The target is the endoribonuclease YbeY from Pseudomonadota.

Target sequence: MALNSLSLSLQFGKFPDAALHRAALPRHSVARWIRHALQSDAEITVRIVGAEEGQALNRDYRAKDYATNVLTFDYTQAPYVTADLVLCAPVVAKEAQDNQKTLQAHYAHLLVHGTLHAQGYDHETGEEDAEEMEALEIEILAGLGFDNPYR

Starting nanobody (VHH), numbered sequentially along the chain: QVQLVESGGGLVQAGGSLRLSCAASRRTSNLYSMAWFRQAPGKEREFVAKIYMTFDSTTYGDSVKGRFTISRDNAEYLVYLQMDSLKPEDTAVYYCAAAVALDRGGRFVPELYWGQGTQVTVSS

This is the structural model for those sequences.
Amino acid sequence: MALNSLSLSLQFGKFPDAALHRAALPRHSVARWIRHALQSDAEITVRIVGAEEGQALNRDYRAKDYATNVLTFDYTQAPYVTADLVLCAPVVAKEAQDNQKTLQAHYAHLLVHGTLHAQGYDHETGEEDAEEMEALEIEILAGLGFDNPYR
Amino acid sequence: QVQLVESGGGLVQAGGSLRLSCAASRRTSNLYSMAWFRQAPGKEREFVAKIYMTFDSTTYGDSVKGRFTISRDNAEYLVYLQMDSLKPEDTAVYYCAAAVALDRGGRFVPELYWGQGTQVTVSS
Repeated sequence: MALNSLSLSLQFGKFPDAALHRAALPRHSVARWIRHALQSDAEITVRIVGAEEGQALNRDYRAKDYATNVLTFDYTQAPYVTADLVLCAPVVAKEAQDNQKTLQAHYAHLLVHGTLHAQGYDHETGEEDAEEMEALEIEILAGLGFDNPYR
Repeated sequence: QVQLVESGGGLVQAGGSLRLSCAASRRTSNLYSMAWFRQAPGKEREFVAKIYMTFDSTTYGDSVKGRFTISRDNAEYLVYLQMDSLKPEDTAVYYCAAAVALDRGGRFVPELYWGQGTQVTVSS
């Protein structure tokens, strides 16, 4: 079965451990992960930011809980999805460490999650909606060779 | 919370140029990006160009690459779209969009704001 087309812009801000994060996010892998979560053609920008740029987006970021780990701007919907996914590298790294995941596995989960969000899936509106979205995430990640992120 | 006002639209002959402007009605400290989209009659809204406010980067839709340039002035919340080598298929209503990361209790929540649009008509 042919996958939907994707125009991917993968961007990294300036921050200390950028090389480590680039190594976890080869462009080919990121494109493959996002395509497996798409139900329509899309233009997706992924930007990985450091703490300084992350704090410019949220002044309390450094002093607060790391509860938000993907900022998604879904400009347009199907049949042509246009979205930005913004991930803060130190937040992603800490979450991966805290949950005993590799950096790559955690990024794959967050990118699949953000791509589903950009298409209108929501896990915050109710338990049934959350279970549907999580089940889809588990299925997509398994097909990509990643473990269930919700075990 | 933010109103966007587009200007600069109009009628132009094929091969000509126009410059669109987008201004925010009030400033916000959490502005992430500003973008242009367009919608021709009977078609879906199409991405045209995007500029990021926190770093030097722009992106363009394939159909306008090399002909259109997005920029901002030093005031940061005024964005331009320079449209060169215009073609009849560029005829559309052009919309400005702003992506804002709102702070709600220490979490940033993405919000999108759209202008009302400005008509661009390219005659053959």

All structures here, and all verdicts on whether binding gains, loses or holds steady, come from computation rather than measurement.

## Mutant 1: position 111

E to P at position 111, in CDR3, is predicted to weaken binding greatly. The glutamate only grazes target F73, yet the mutant has no reliable pose. With so little contact to lose, the likely problem is the constraint proline places on the backbone.

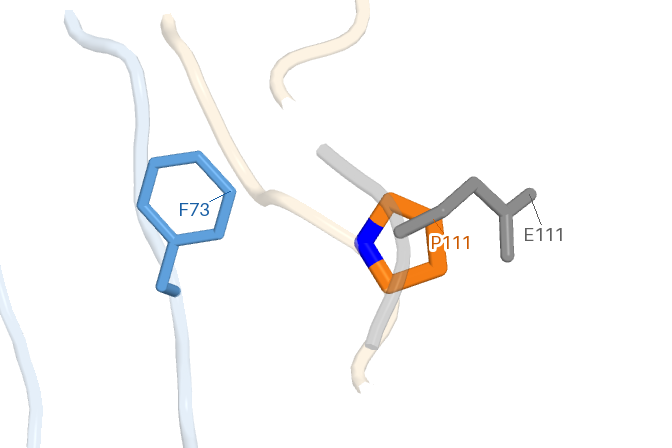
E to P at position 111, overlaid on the earlier pose near target F73, with the old side chain gray, the new one orange and target residues blue. These views use one predicted model apiece and draw its polar contacts as dashes; some don't hold up in repeat predictions, and the text doesn't count them.

## Mutant 2: positions 33, 99 and 110

With S to G at position 33, A to T at position 99 and P to T at position 110, predicted binding is far weaker. In the starting binder, S33 hydrogen-bonds to target Y75, A99 rests against F73 and Y75, and P110 lies along L71, T72 and F73. The mutant cannot be placed confidently, and no single mutation can be blamed.

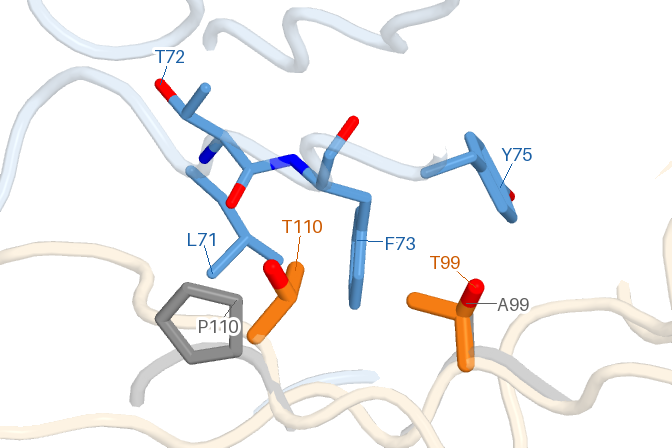
P to T at position 110 and A to T at position 99, overlaid on the earlier pose with target L71, T72, F73 and Y75.

## Mutant 3: position 52

Y to K at position 52, in CDR2, is computed to be highly unfavorable. The tyrosine touches and hydrogen-bonds to target D84, while lysine yields no dependable pose. Binder K50 already forms a salt bridge with that aspartate, so a second positive charge may be a poor trade for the ring and hydroxyl.

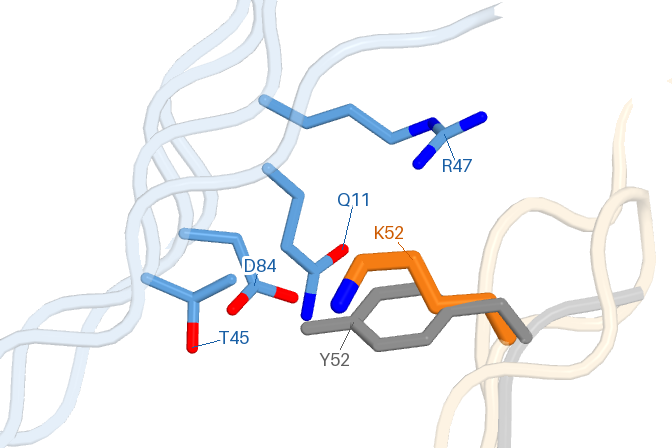
Y to K at position 52, with target Q11, T45, R47 and D84.

## Mutant 4: positions 55, 100 and 106

Combining F to H at position 55, V to I at position 100 and G to I at position 106 reduces predicted binding. Histidine keeps the contact with target R47 and adds hydrogen bonds to it and Q11. Both isoleucines remain marginal to the interface, and binder Y32 loses its packing against target D84. The extra hydrogen bonds apparently do not cover the combination's costs.

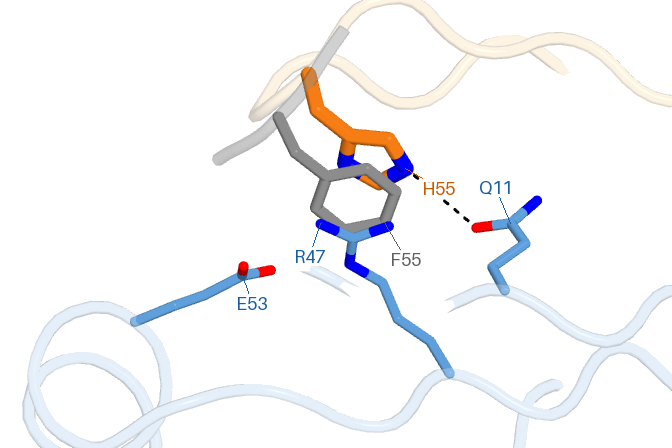
F to H at position 55, with target Q11, R47 and E53.

## Mutant 5: position 32

Y to L at position 32, in CDR1, makes predicted binding much weaker. The tyrosine spans target L57, F73, D84 and V86, whereas leucine leaves the pose uncertain. A flat ring with a polar tip probably suits this partly greasy, partly charged patch better than a branched chain.

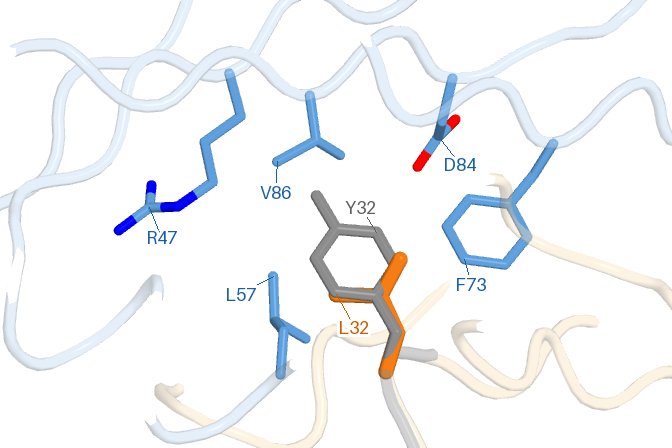
Y to L at position 32, overlaid on the earlier pose with target R47, L57, F73, D84 and V86.

## Mutant 6: positions 55, 57 and 97

Together, F to Y at position 55, S to L at position 57 and A to Y at position 97 are computed to be very unfavorable. Originally, binder F55 leans on target R47, S57 hydrogen-bonds to Q11, and framework A97 skims Y75. All three side chains grow, so crowding is plausible, but there is no trustworthy pose to show it.

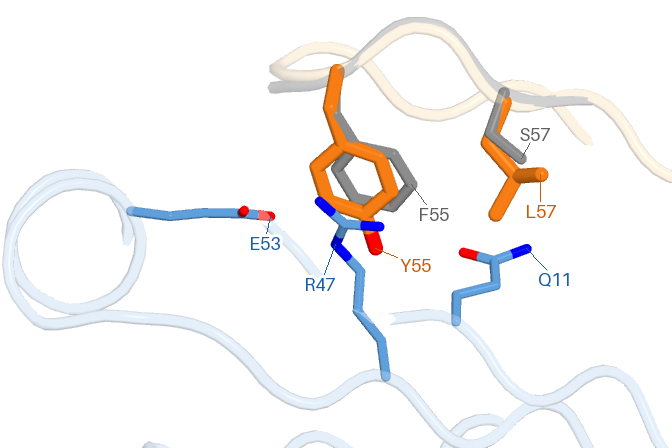
F to Y at position 55 and S to L at position 57, overlaid on the earlier pose with target Q11, R47 and E53.

## Mutant 7: position 103

After D to E at position 103, in CDR3, predicted binding is essentially unchanged. The aspartate has no steady partner, while the longer glutamate forms a salt bridge with target R59. Binder Y32 also gains a hydrogen bond to target D84. Repulsion between the glutamate and nearby target D60 may offset these gains, and the mutation is not kept.

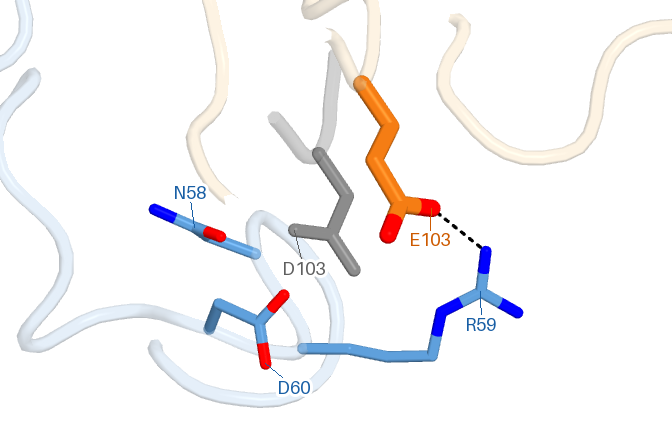
D to E at position 103, with target N58, R59 and D60.

## Mutant 8: position 106

G to F at position 106 sharply reduces predicted binding. This CDR3 glycine just brushes target D60, and no convincing pose emerges with phenylalanine. The loop may need glycine's flexibility or lack room for a ring.

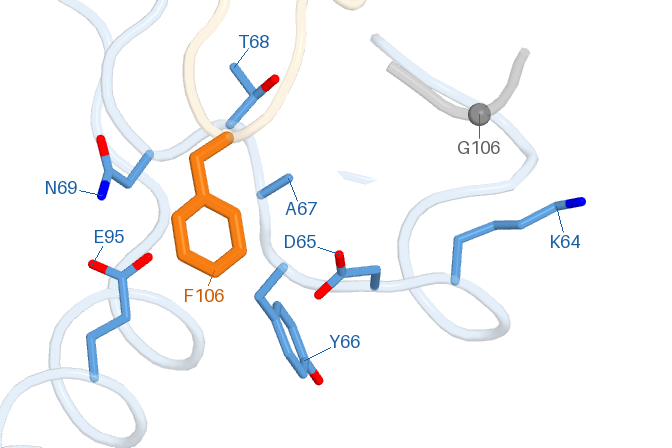
G to F at position 106, overlaid on the earlier pose with target K64 through N69 and E95.

## Mutant 9: position 110

P to G at position 110 is predicted to strengthen binding, so this mutant replaces the starting design as the current lead. Proline's packing against target L71, T72 and F73 fades to light contact. Binder R107 gains contact with target E124, while binder F47 loses T82 and S57 loses its hydrogen bond to Q11. Removing the ring may let CDR3 settle more comfortably.

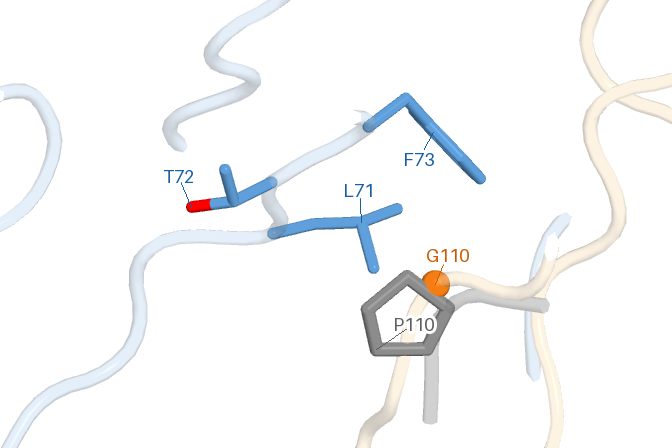
P to G at position 110, with target L71, T72 and F73.

## Mutant 10: position 110

With G to N at position 110, predicted binding is far weaker than for the current lead. Asparagine presses against target F73 and D74 and hydrogen-bonds to the D74 backbone, but the pose shifts. Binder Y32 and A99 lose their packing on target V86 and F73 respectively, and binder T54 loses a hydrogen bond to target E53. The local gain seems to cost the wider fit.

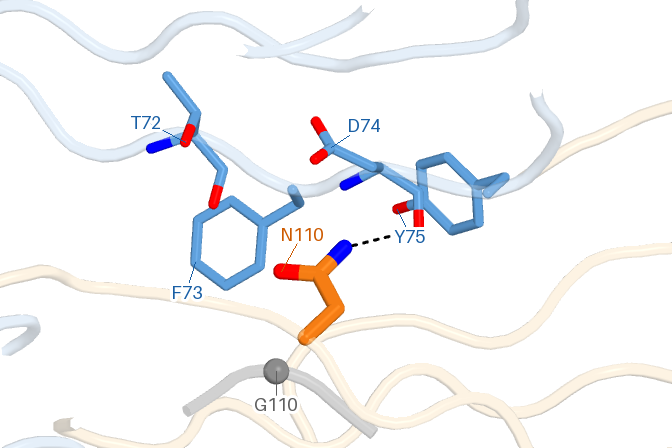
G to N at position 110, with the old binder overlaid on the new pose beside target T72, F73, D74 and Y75.

## Mutant 11: position 110

G to W at position 110 is computed to be strongly unfavorable. Tryptophan meets target F73 more fully than glycine does, but the pose moves and binder Y32, T54 and A99 lose the same contacts as with asparagine. Such different side chains causing the same losses suggests a limit on space or backbone shape.

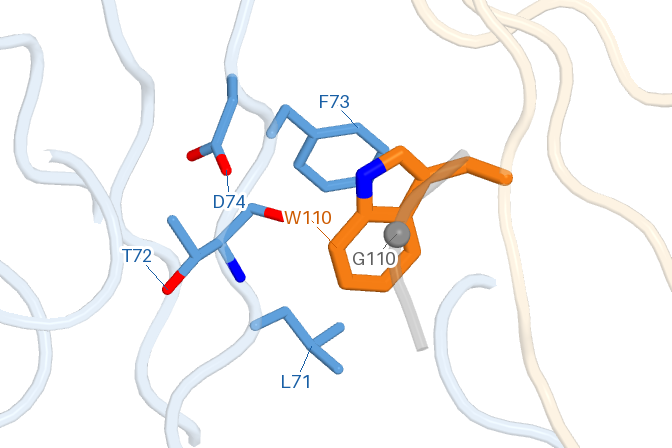
G to W at position 110, with target L71, T72, F73 and D74.

## Mutant 12: position 112

L to V at position 112, in CDR3, improves predicted binding and joins G110 in the current lead. Leucine contacts target F73, D74 and Y75, while valine keeps the two aromatics. The shorter side chain may fit these rings more neatly, though the contacts alone do not explain the gain.

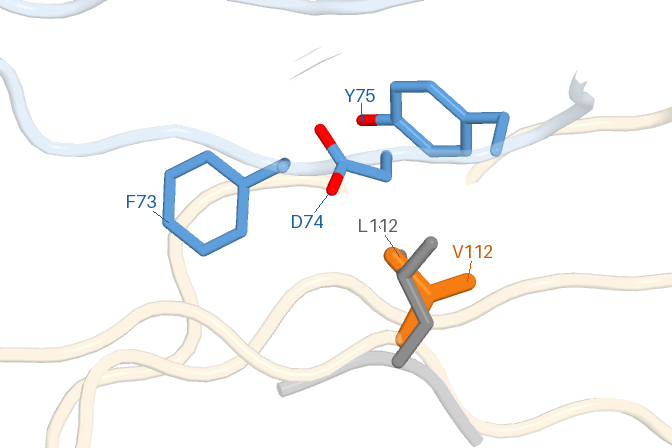
L to V at position 112, with target F73, D74 and Y75.

## Mutant 13: position 103

D to N at position 103 leaves predicted binding about the same and is not carried forward. The aspartate has no stable contact and asparagine only grazes target Y61, so the charge appears to matter little in this lead.

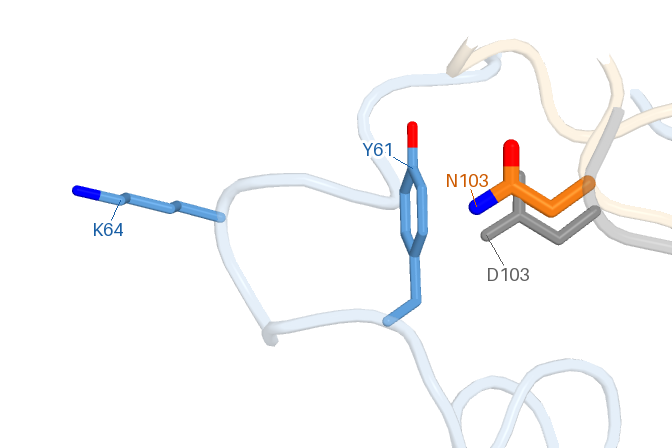
D to N at position 103, with target Y61 and K64.

## Mutant 14: position 111

E to K at position 111 is computed to be neutral, and the current lead stands. Either residue scarcely reaches target F73. Tolerance of a charge reversal supports the idea that proline's problem here lies in the backbone.

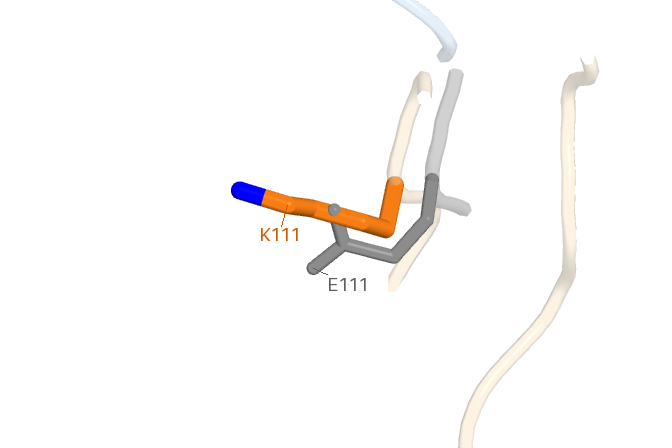
E to K at position 111, with no target residue close enough to draw.

## Mutant 15: position 32

Y to G at position 32 is predicted to weaken binding. Packing against target L57, F73, D84 and V86 dwindles to a faint touch on L57. Binder F47, S57 and A97 pick up contacts with target E43, Q11 and Y75 respectively, but these apparently cannot replace the ring.

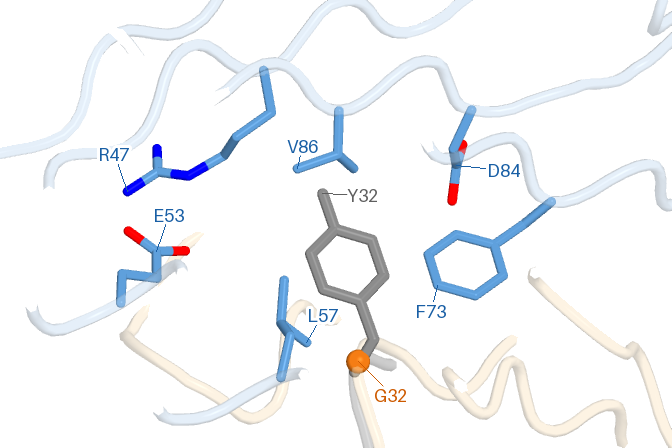
Y to G at position 32, with target R47, E53, L57, F73, D84 and V86.

## Mutant 16: positions 54, 57 and 103

With T to F at position 54, S to Y at position 57 and D to N at position 103, predicted binding is roughly unchanged, and none is kept. Binder F54 trades threonine's hydrogen bond to target E53 for packing on A56, Y57 skims target Q11 and R47, and N103 rests on target Y61.

Binder Y32 and Y52 gain hydrogen bonds to target E53 and Q11, but the losses include the bond from binder S33 to target Y75. The changes may simply cancel.

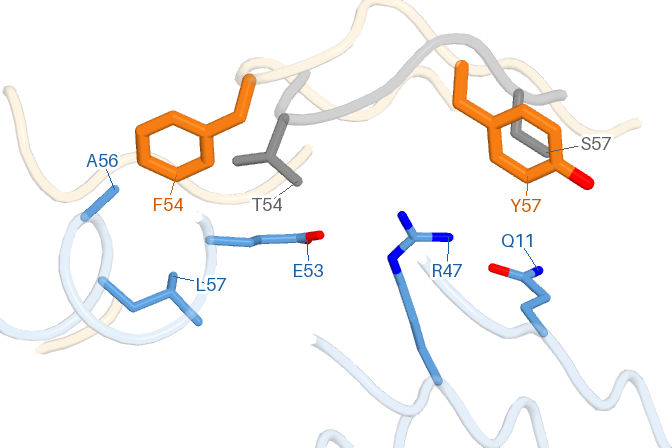
T to F at position 54 and S to Y at position 57, with target Q11, R47, E53, A56 and L57.

## Mutant 17: position 30

N to T at position 30, in CDR1, makes no clear difference to predicted binding, so asparagine stays. Loose contact along target A56 through R59 becomes a hydrogen bond to the A56 backbone and packing on L57. Binder F55 loses contact with target E53, possibly offsetting this.

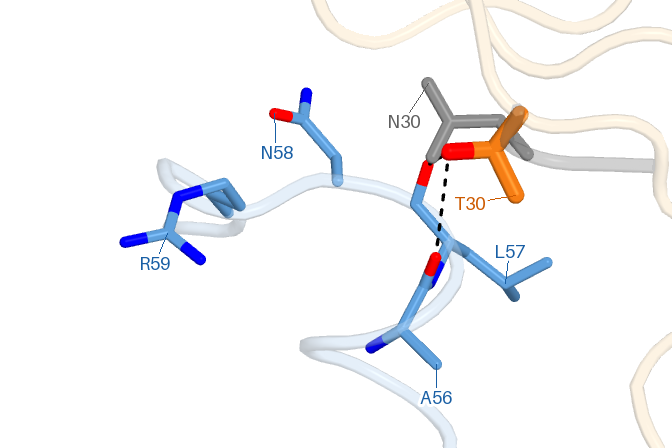
N to T at position 30, with target A56, L57, N58 and R59.

## Mutant 18: positions 29, 99 and 101

S to G at position 29, A to G at position 99 and A to V at position 101 are together computed to be favorable, and all enter the current lead. Binder V101 adds target F73 to alanine's contacts with L57 and L71. Binder G99 gives up packing on target F73 and Y75, while G29 comes within light reach of target D60 and Y61.

Elsewhere, binder Y52 gains a hydrogen bond to target D84 and T54 loses its bond to target E53. Valine may fill the hydrophobic patch while glycine makes room nearby, but their contributions cannot be separated.

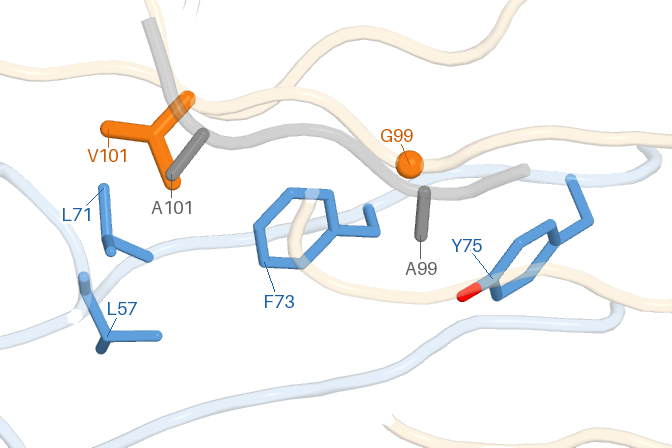
A to V at position 101 and A to G at position 99, with target L57, L71, F73 and Y75.

## What the predictions favor

Mutant 18 is the best design overall, carrying G29, G99, V101, G110 and V112. Its interface is modelled confidently, and predicted binding is far stronger than at the start.

Final sequence: QVQLVESGGGLVQAGGSLRLSCAASRRTGNLYSMAWFRQAPGKEREFVAKIYMTFDSTTYGDSVKGRFTISRDNAEYLVYLQMDSLKPEDTAVYYCAAGVVLDRGGRFVGEVYWGQGTQVTVSS

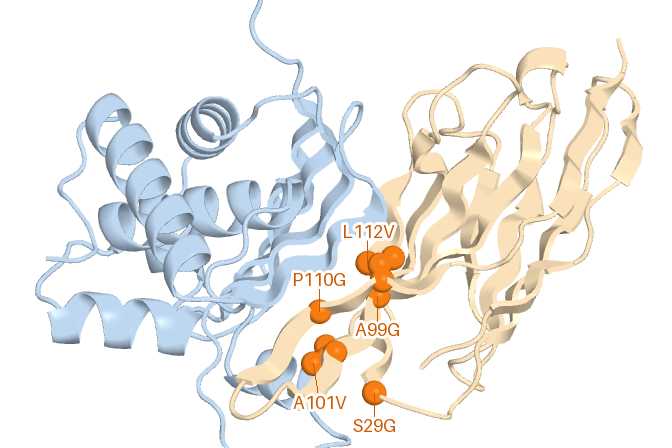
The whole final complex, with the target pale blue, the binder pale orange and side chains that differ from the start as orange spheres.

The predictions favor covering target L57, L71, F73 and Y75 with an aromatic at binder position 32 and compact hydrophobic side chains at 101 and 112, although V101 is tested only in combination. Binder S33 and framework F37 and W114 also engage target Y75. Target D84 is served by a salt bridge from binder K50 and a hydrogen bond from Y52.

In CDR3, the predictions favor glycine at 106 and 110. Charge changes at 103 and 111 make little computed difference where tried, though binder D103 pairs with target K64 in the final model. The mutations to avoid are proline at 111, lysine at 52, removal of the ring at 32, and added bulk at 106 or 110, even when it brings new local contacts.